Mutating a nanobody against a Fusobacterium PRD domain-containing protein

The target was a PRD domain-containing protein from Fusobacterium, possibly just one domain of it: MKELLKDVQTRLKMSDEEFDMYLPDAEHTTKILKEEKIEFLPDFKLVFYAHMISLAKRLKEDIALDCGDDCPEDEVEREAIEVSEKIIIPLAEKYKRDLNRMEIVLAAIQLQLAMEMQKEN

The starting nanobody, numbered sequentially along its chain rather than by an antibody scheme, was: QVQLQESGGGLVQAGGSLRLSCAASGGTISDYDMGWFRQAPGKEREFVAASDRYLGLRYYADSVRGRFTISRDNAKNTVYLEMNSLKPEDTAVYYCAAGQSEDDVDFGPEDWSFWGQGTQVTVSS

The two are predicted to dock like this:
Amino acid sequence: MKELLKDVQTRLKMSDEEFDMYLPDAEHTTKILKEEKIEFLPDFKLVFYAHMISLAKRLKEDIALDCGDDCPEDEVEREAIEVSEKIIIPLAEKYKRDLNRMEIVLAAIQLQLAMEMQKEN
Amino acid sequence: QVQLQESGGGLVQAGGSLRLSCAASGGTISDYDMGWFRQAPGKEREFVAASDRYLGLRYYADSVRGRFTISRDNAKNTVYLEMNSLKPEDTAVYYCAAGQSEDDVDFGPEDWSFWGQGTQVTVSS
């Protein structure tokens, strides 16, 4: 986990000071993933945590995300949406932001992929 | 190397609308994350909106959400910022930017590689 988070920090080009502000959010994400028994393959895990730290930064800086031309909401199963909500709703509350539905959907896409890959093993 | 030219700025009354254009040359906009930033006198350059190169996701600062829309026209190699319900606090020089993040779009100016010259938007009371 420590090596993964160093790789995430390097990938995002964040200073130690900035990245340390988001470490509790990464720990929260890890806690929910463990409770839900979700495991990513290593390369996908790096991408997912990079996304989740970027999401936390958007919450801190109050940046809204919107769907482009193709909104993938209908392609995501309810199970993945529920896990995404468990991660993101407490983060939105922490940063005192309104819940952004696209943030829920985008994280759920990656969670769904991880859940599907686990079933095939 | 991509070069960016903004146009469409001007003077408009509060509540009015403007459409900014950013024409790209020397590169293709579909290869870049495209963004808009603005800078008011005495303030830091701040993020306004972006469109990523992979999914076309749109990112908006809270101050412009619901009023501004970023879009692309790949055939014209041009990015737009449609600005509605303009307020005096929207007064700034608006800059188009291009970048290539491996991850989610960044909203800090330092992560964007190519910039236009800027176009002035002035919103009067």

All the structures here were modeled, so read every effect on binding as a prediction, not a measurement.

The first mutant, D104→N in CDR3, had a far looser predicted grip on the target than the starting design, which served as the template. D104 had hydrogen-bonded to the target's H51, rested against H51 and S54, and formed a salt bridge with the target's R58. Asparagine keeps the shape but drops the charge, and the mutant could not be placed reliably, suggesting that the charge mattered.

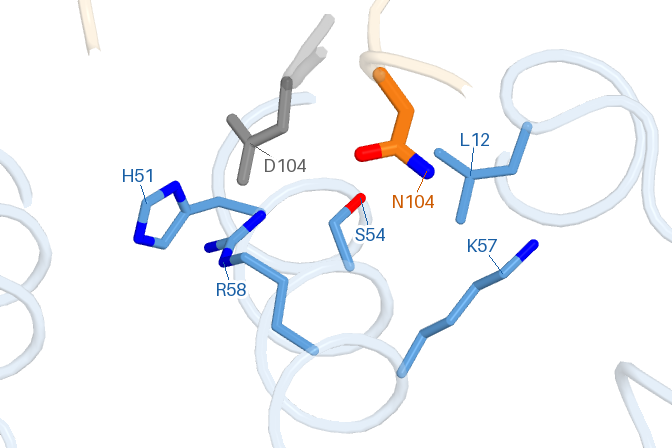
D104→N, with the old side chain in gray, the new one in orange, and target residues including H51, S54 and R58 in blue. The close-ups each come from a single predicted structure, whose polar contacts are dashed; only those that persist from model to model count as bonds in the text.

Y59→W in CDR2 appeared highly detrimental to predicted binding. The tyrosine had nestled against the target's R58, I63 and L65, where a helix and a strand offer their side chains. Tryptophan is also aromatic, but may have been too bulky for the spot. Its complex was too uncertain to check.

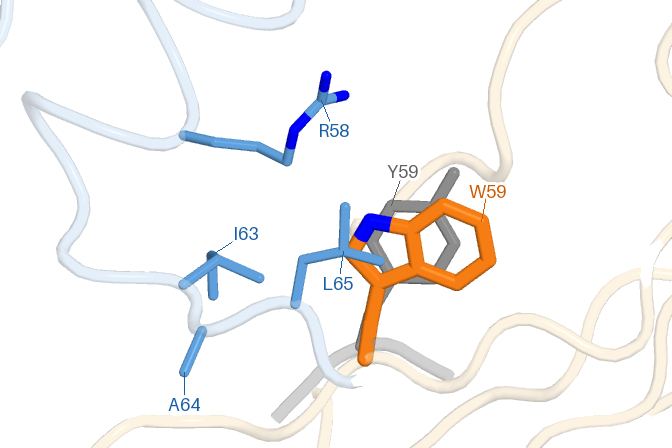
Y59→W beside the target's R58, I63, A64 and L65.

The modeled outcome of pairing L57→N in CDR2 with F107→L in CDR3 was a large loss. L57 had leaned on the target's L65 and L106, and F107 on its R58 and I63. One mutation made a greasy side chain polar and the other removed a ring, but no dependable binding mode emerged and the blame could not be divided.

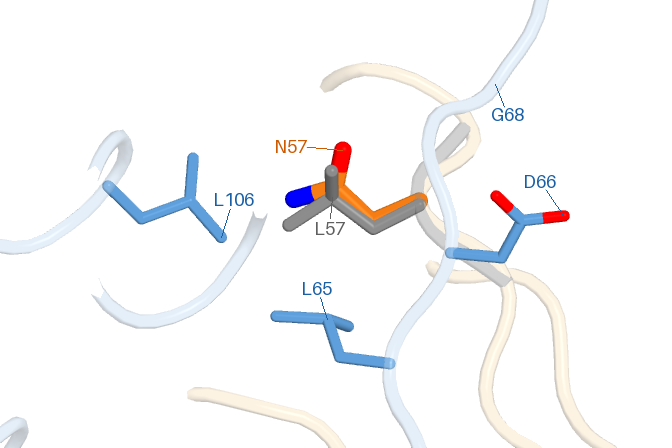
L57→N laid onto the earlier design's pose, near the target's L65, D66, G68 and L106.

The D104→S mutant was predicted to lose much of the template's affinity. Serine is short and neutral, so it could not replace the aspartate's salt bridge to the target's R58. As with asparagine, the model failed to settle on a position for the nanobody.

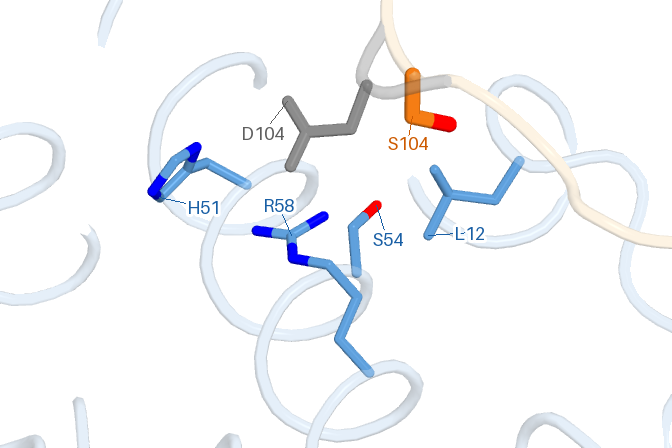
D104→S near the target's L12, H51, S54 and R58.

With G108→D in CDR3, the computed grip was tighter than before. Neither glycine nor aspartate made a lasting contact with the target, so the contacts did not explain the gain. Replacing a flexible glycine might have steadied the loop. This mutant became the template.

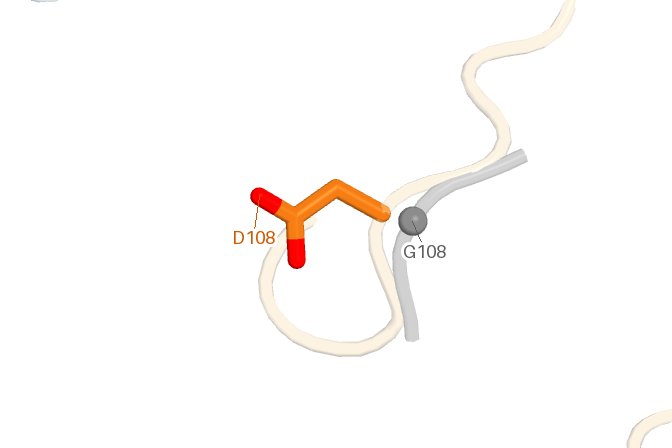
G108→D, with no target residue close enough to be drawn.

On the new template, D104→S appeared severely harmful to modeled binding. This time the contacts could be read: serine hydrogen-bonded to the target's S54 and R58, but the contacts with H51 and the salt bridge were gone. Neutral hydrogen bonds seemed a poor substitute for a carboxylate facing an arginine.

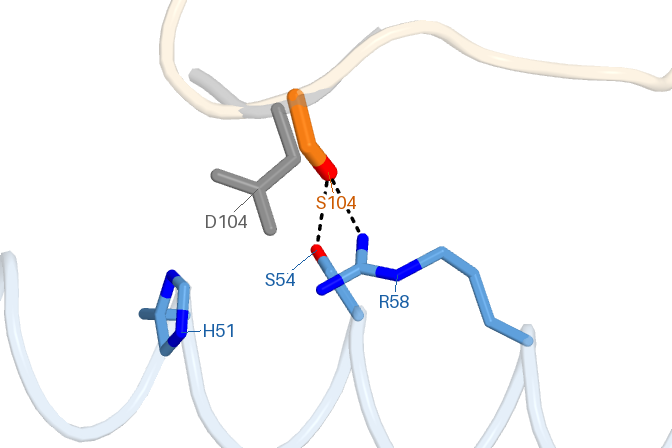
D104→S with the target's H51, S54 and R58.

For R58→K in the nanobody's CDR2, the predicted result was a loss. The arginine had made a backbone hydrogen bond with the target's D66, while its side chain formed a salt bridge to D66 and the residue lay against both D66 and G68. Lysine kept the backbone bond and the G68 contact but lost the rest. Positive charge alone was apparently not enough, perhaps because arginine's longer, flatter side chain met the aspartate better.

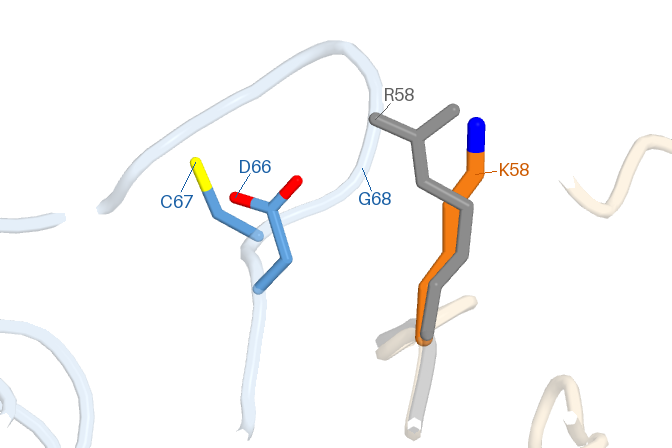
R58→K in the nanobody, next to the target's D66, C67 and G68.

The D103→G mutant, altered in CDR3, was expected to bind far more weakly. D103 had formed a salt bridge with the target's R11 and sat against R11 and L12, whereas glycine only grazed R11. The nanobody's E102 picked up a backbone hydrogen bond and some packing with R11, while its R58 lost packing against the target's D66. The neighbor's help evidently did not make up for the missing aspartate.

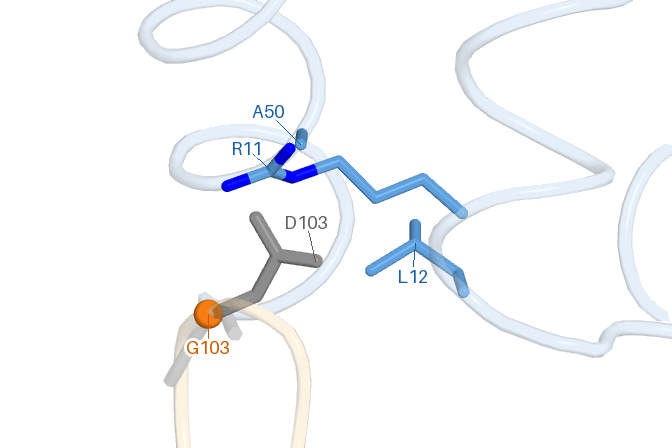
D103→G near the target's R11, L12 and A50.

D106→Y in CDR3 left the modeled grip much looser. The aspartate had paired with the target's K57 in a salt bridge, and tyrosine replaced that charge with a large ring. No trustworthy complex came out, so lost charge and added bulk both remained possible causes.

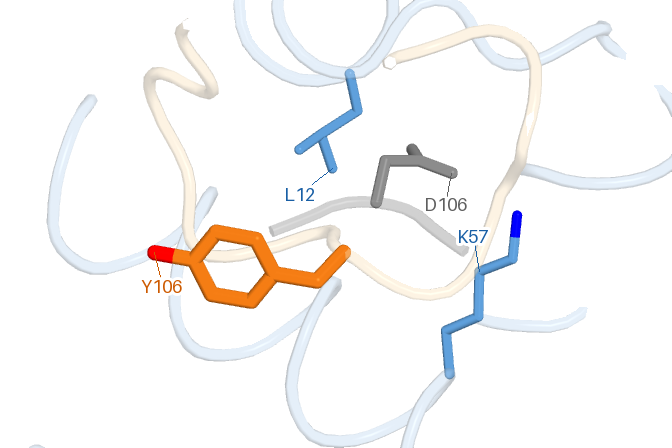
D106→Y near the target's L12 and K57.

Together, R58→K and D103→Q appeared detrimental to predicted binding. Lysine again held the backbone bond to the target's D66 without the salt bridge. Glutamine traded the salt bridge with the target's R11 for a hydrogen bond, touched L12 and A50, and hydrogen-bonded to the backbone of V47. The nanobody's E102 also gained a backbone hydrogen bond to R11. Since R58→K had been a loss by itself, glutamine's own effect was unclear, but its new contacts did not rescue the pair.

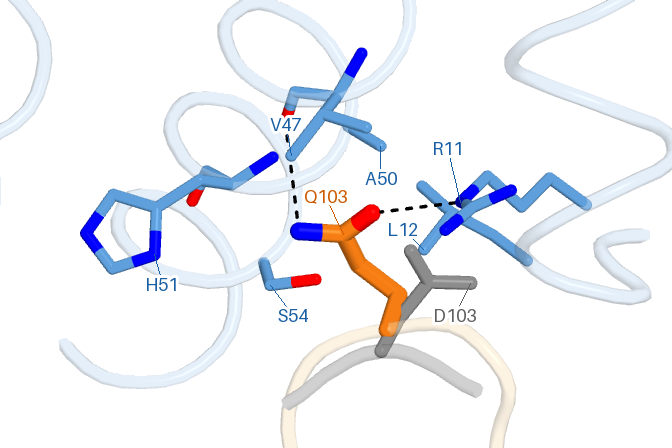
D103→Q among target residues including R11, L12, V47 and A50.

The computed outcome of Y54→R in CDR2 with D111→N in CDR3 was an improvement. Position 54 had no persistent target contact before or after, and position 111 just brushed the target's K13 either way. Both mutations made the nanobody more positive, which might suit an acidic target, but the contacts offered no explanation and neither could be credited alone. Both joined G108→D in the template.

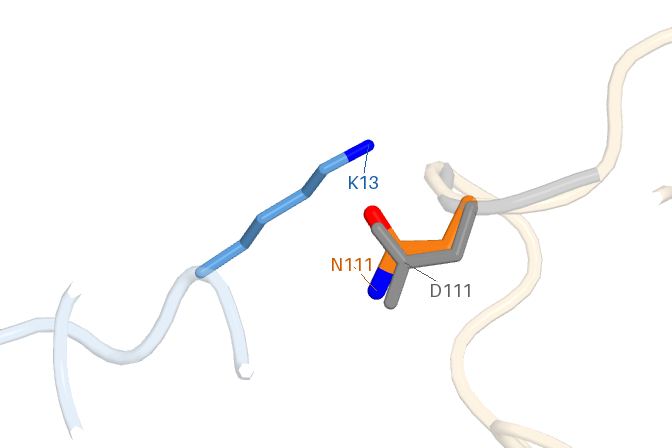
D111→N near the target's K13.

A mutant combining R58→S with E102→T in CDR3 was predicted to shed a great deal of affinity. Serine preserved the backbone bond to the target's D66 but gave up arginine's salt bridge and packing there. Position 102 only skimmed the target's R11, as glutamate or as threonine. The lysine result made position 58 the likelier culprit, though this pair could not prove it.

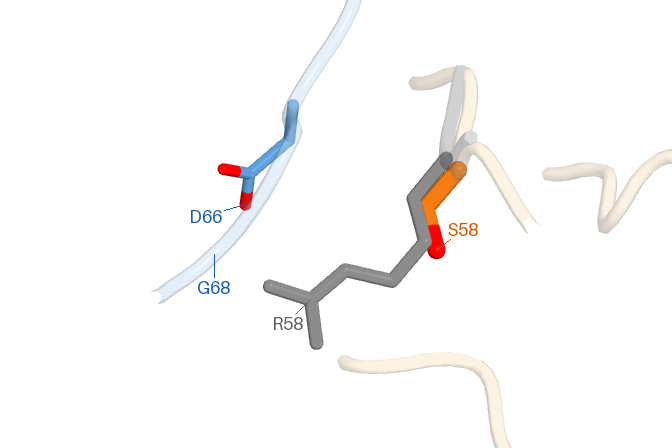
R58→S in the nanobody, beside the target's D66 and G68.

The D106→V mutant's predicted hold was looser than the template's. Here the aspartate made only glancing contact with the target's L12 and K57, and valine had no stable contact at all. With tyrosine also unfavorable, a small acidic residue near K57 seemed preferred even without a firm salt bridge.

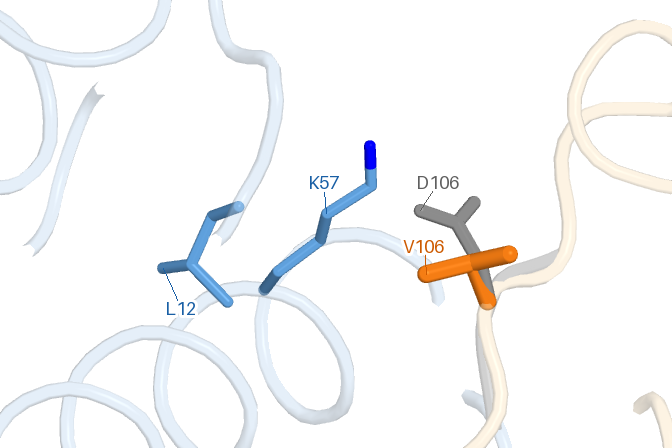
D106→V near the target's L12 and K57.

Y59→R looked very damaging to modeled binding. It removed the ring that lay against the target's I63 and L65 and put a positive charge where tyrosine had touched the target's R58. Repulsion and poorer packing were both plausible, but the mutant's placement was too doubtful to tell.

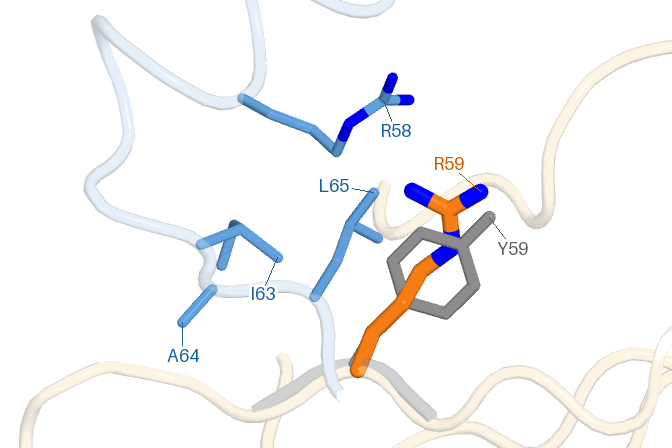
Y59→R beside the target's R58, I63, A64 and L65.

The predicted result of Y59→V with D103→G was a steep loss. Valine offered much less surface than tyrosine to the target's R58, I63 and L65, and glycine removed the salt bridge to its R11. The model found no convincing arrangement. D103→G had already been very costly alone, so this said little about valine.

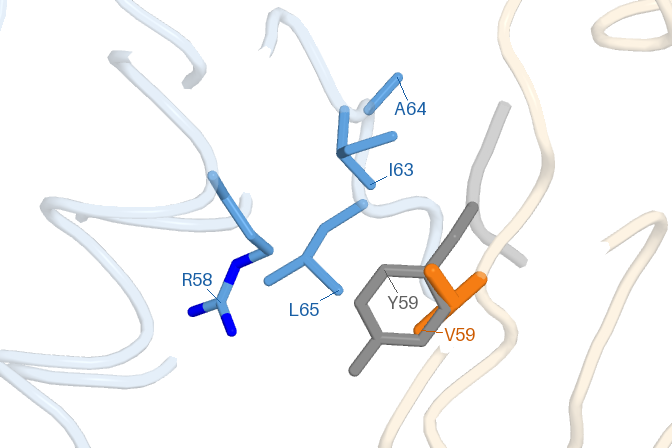
Y59→V near the target's R58, I63, A64 and L65.

Made on the current template, Y59→W was expected to cost much of the affinity. Tryptophan still lay against the target's R58 and L65 but no longer met I63, while the nanobody's Y60 gained contact with the target's D66. The larger ring apparently could not sit as tyrosine did, which suggested that shape mattered more here than simply being aromatic.

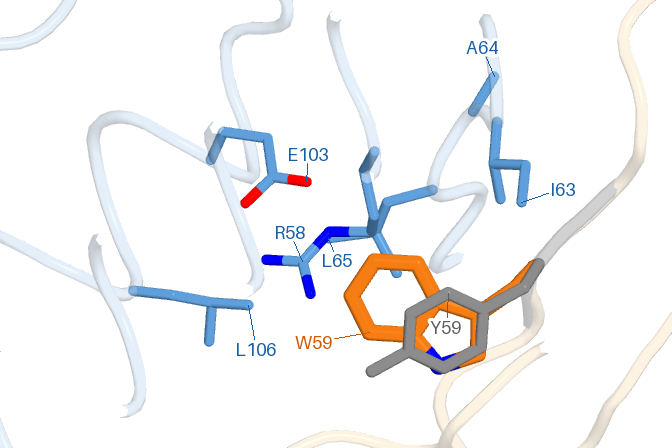
Y59→W among target residues including R58, I63, L65 and L106.

With L57→N alone, the computed grip was far looser. The leucine had been tucked against the target's L65, C67 and L106, a nonpolar patch with little to offer an amide. The mutant had no reliable docked position. This mutation could therefore have been enough to explain the earlier loss alongside F107→L.

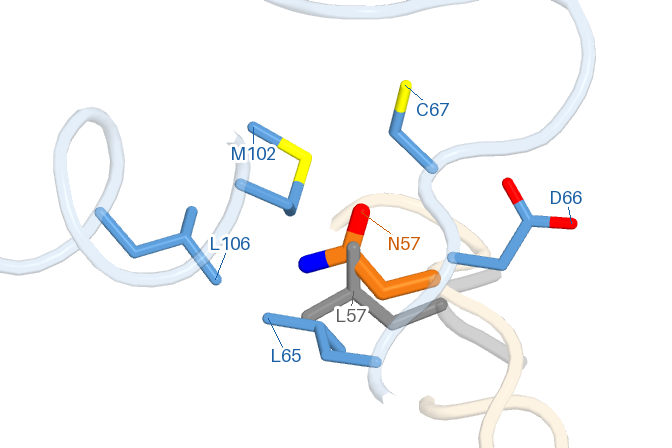
L57→N near the target's L65, D66, C67, M102 and L106.

F107→I appeared beneficial to predicted binding. Phenylalanine had rested on the target's R58 and I63. Isoleucine kept I63 and exchanged R58 for K57 and E61, while the nanobody's Y60 gained contact with the target's D66. A compact, branched side chain may have fitted better along this stretch of helix than a flat ring. The mutation was kept.

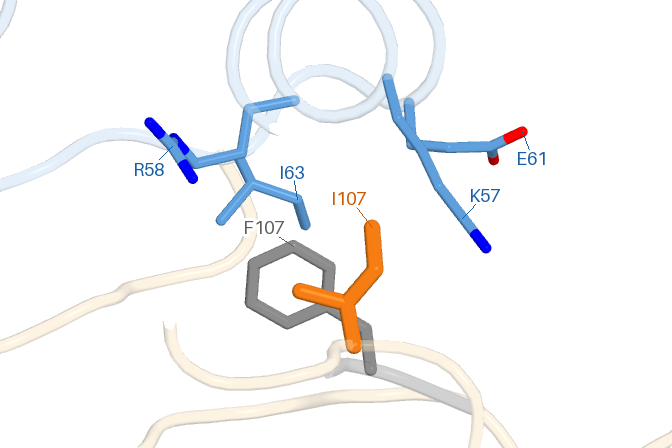
F107→I with the target's K57, R58, E61 and I63.

That mutant was the best design overall. It carried Y54→R, F107→I, G108→D and D111→N, had a confidently modeled interface, and was predicted to bind far better than the start: QVQLQESGGGLVQAGGSLRLSCAASGGTISDYDMGWFRQAPGKEREFVAASDRRLGLRYYADSVRGRFTISRDNAKNTVYLEMNSLKPEDTAVYYCAAGQSEDDVDIDPENWSFWGQGTQVTVSS

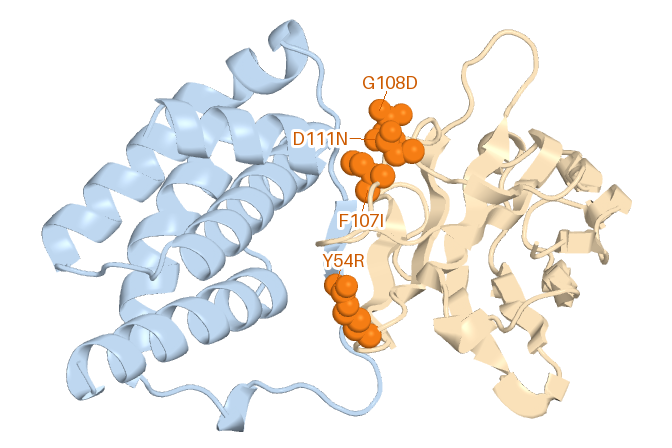
The whole final complex, with the target in pale blue, the nanobody in pale orange, and side chains that differ from the start as orange spheres.

Overall, the predictions favored a binder that lay along the target's strand, with backbone hydrogen bonds from the nanobody's R58, Y60 and D62 to the target's D66, A64 and D62. The nanobody's framework residues F47 and R65 also touched that strand, though no framework position was varied. In CDR2, the models preferred leucine at 57 for the target's nonpolar patch around C67 and L106, arginine at 58 for its D66, and tyrosine at 59 for its R58, I63 and L65.

In CDR3, the predictions favored acids facing the target's basic residues: aspartate at 104 for H51 and R58, at 103 for R11, and at 106 near K57. Isoleucine suited 107 better than phenylalanine. Aspartate at 108 and the R54 and N111 pair were also favored, for reasons the contacts left open. The changes to avoid were neutralizing those CDR3 aspartates, making position 57 polar, shortening the arginine at 58, and trading the tyrosine at 59 for a bulkier or positively charged side chain.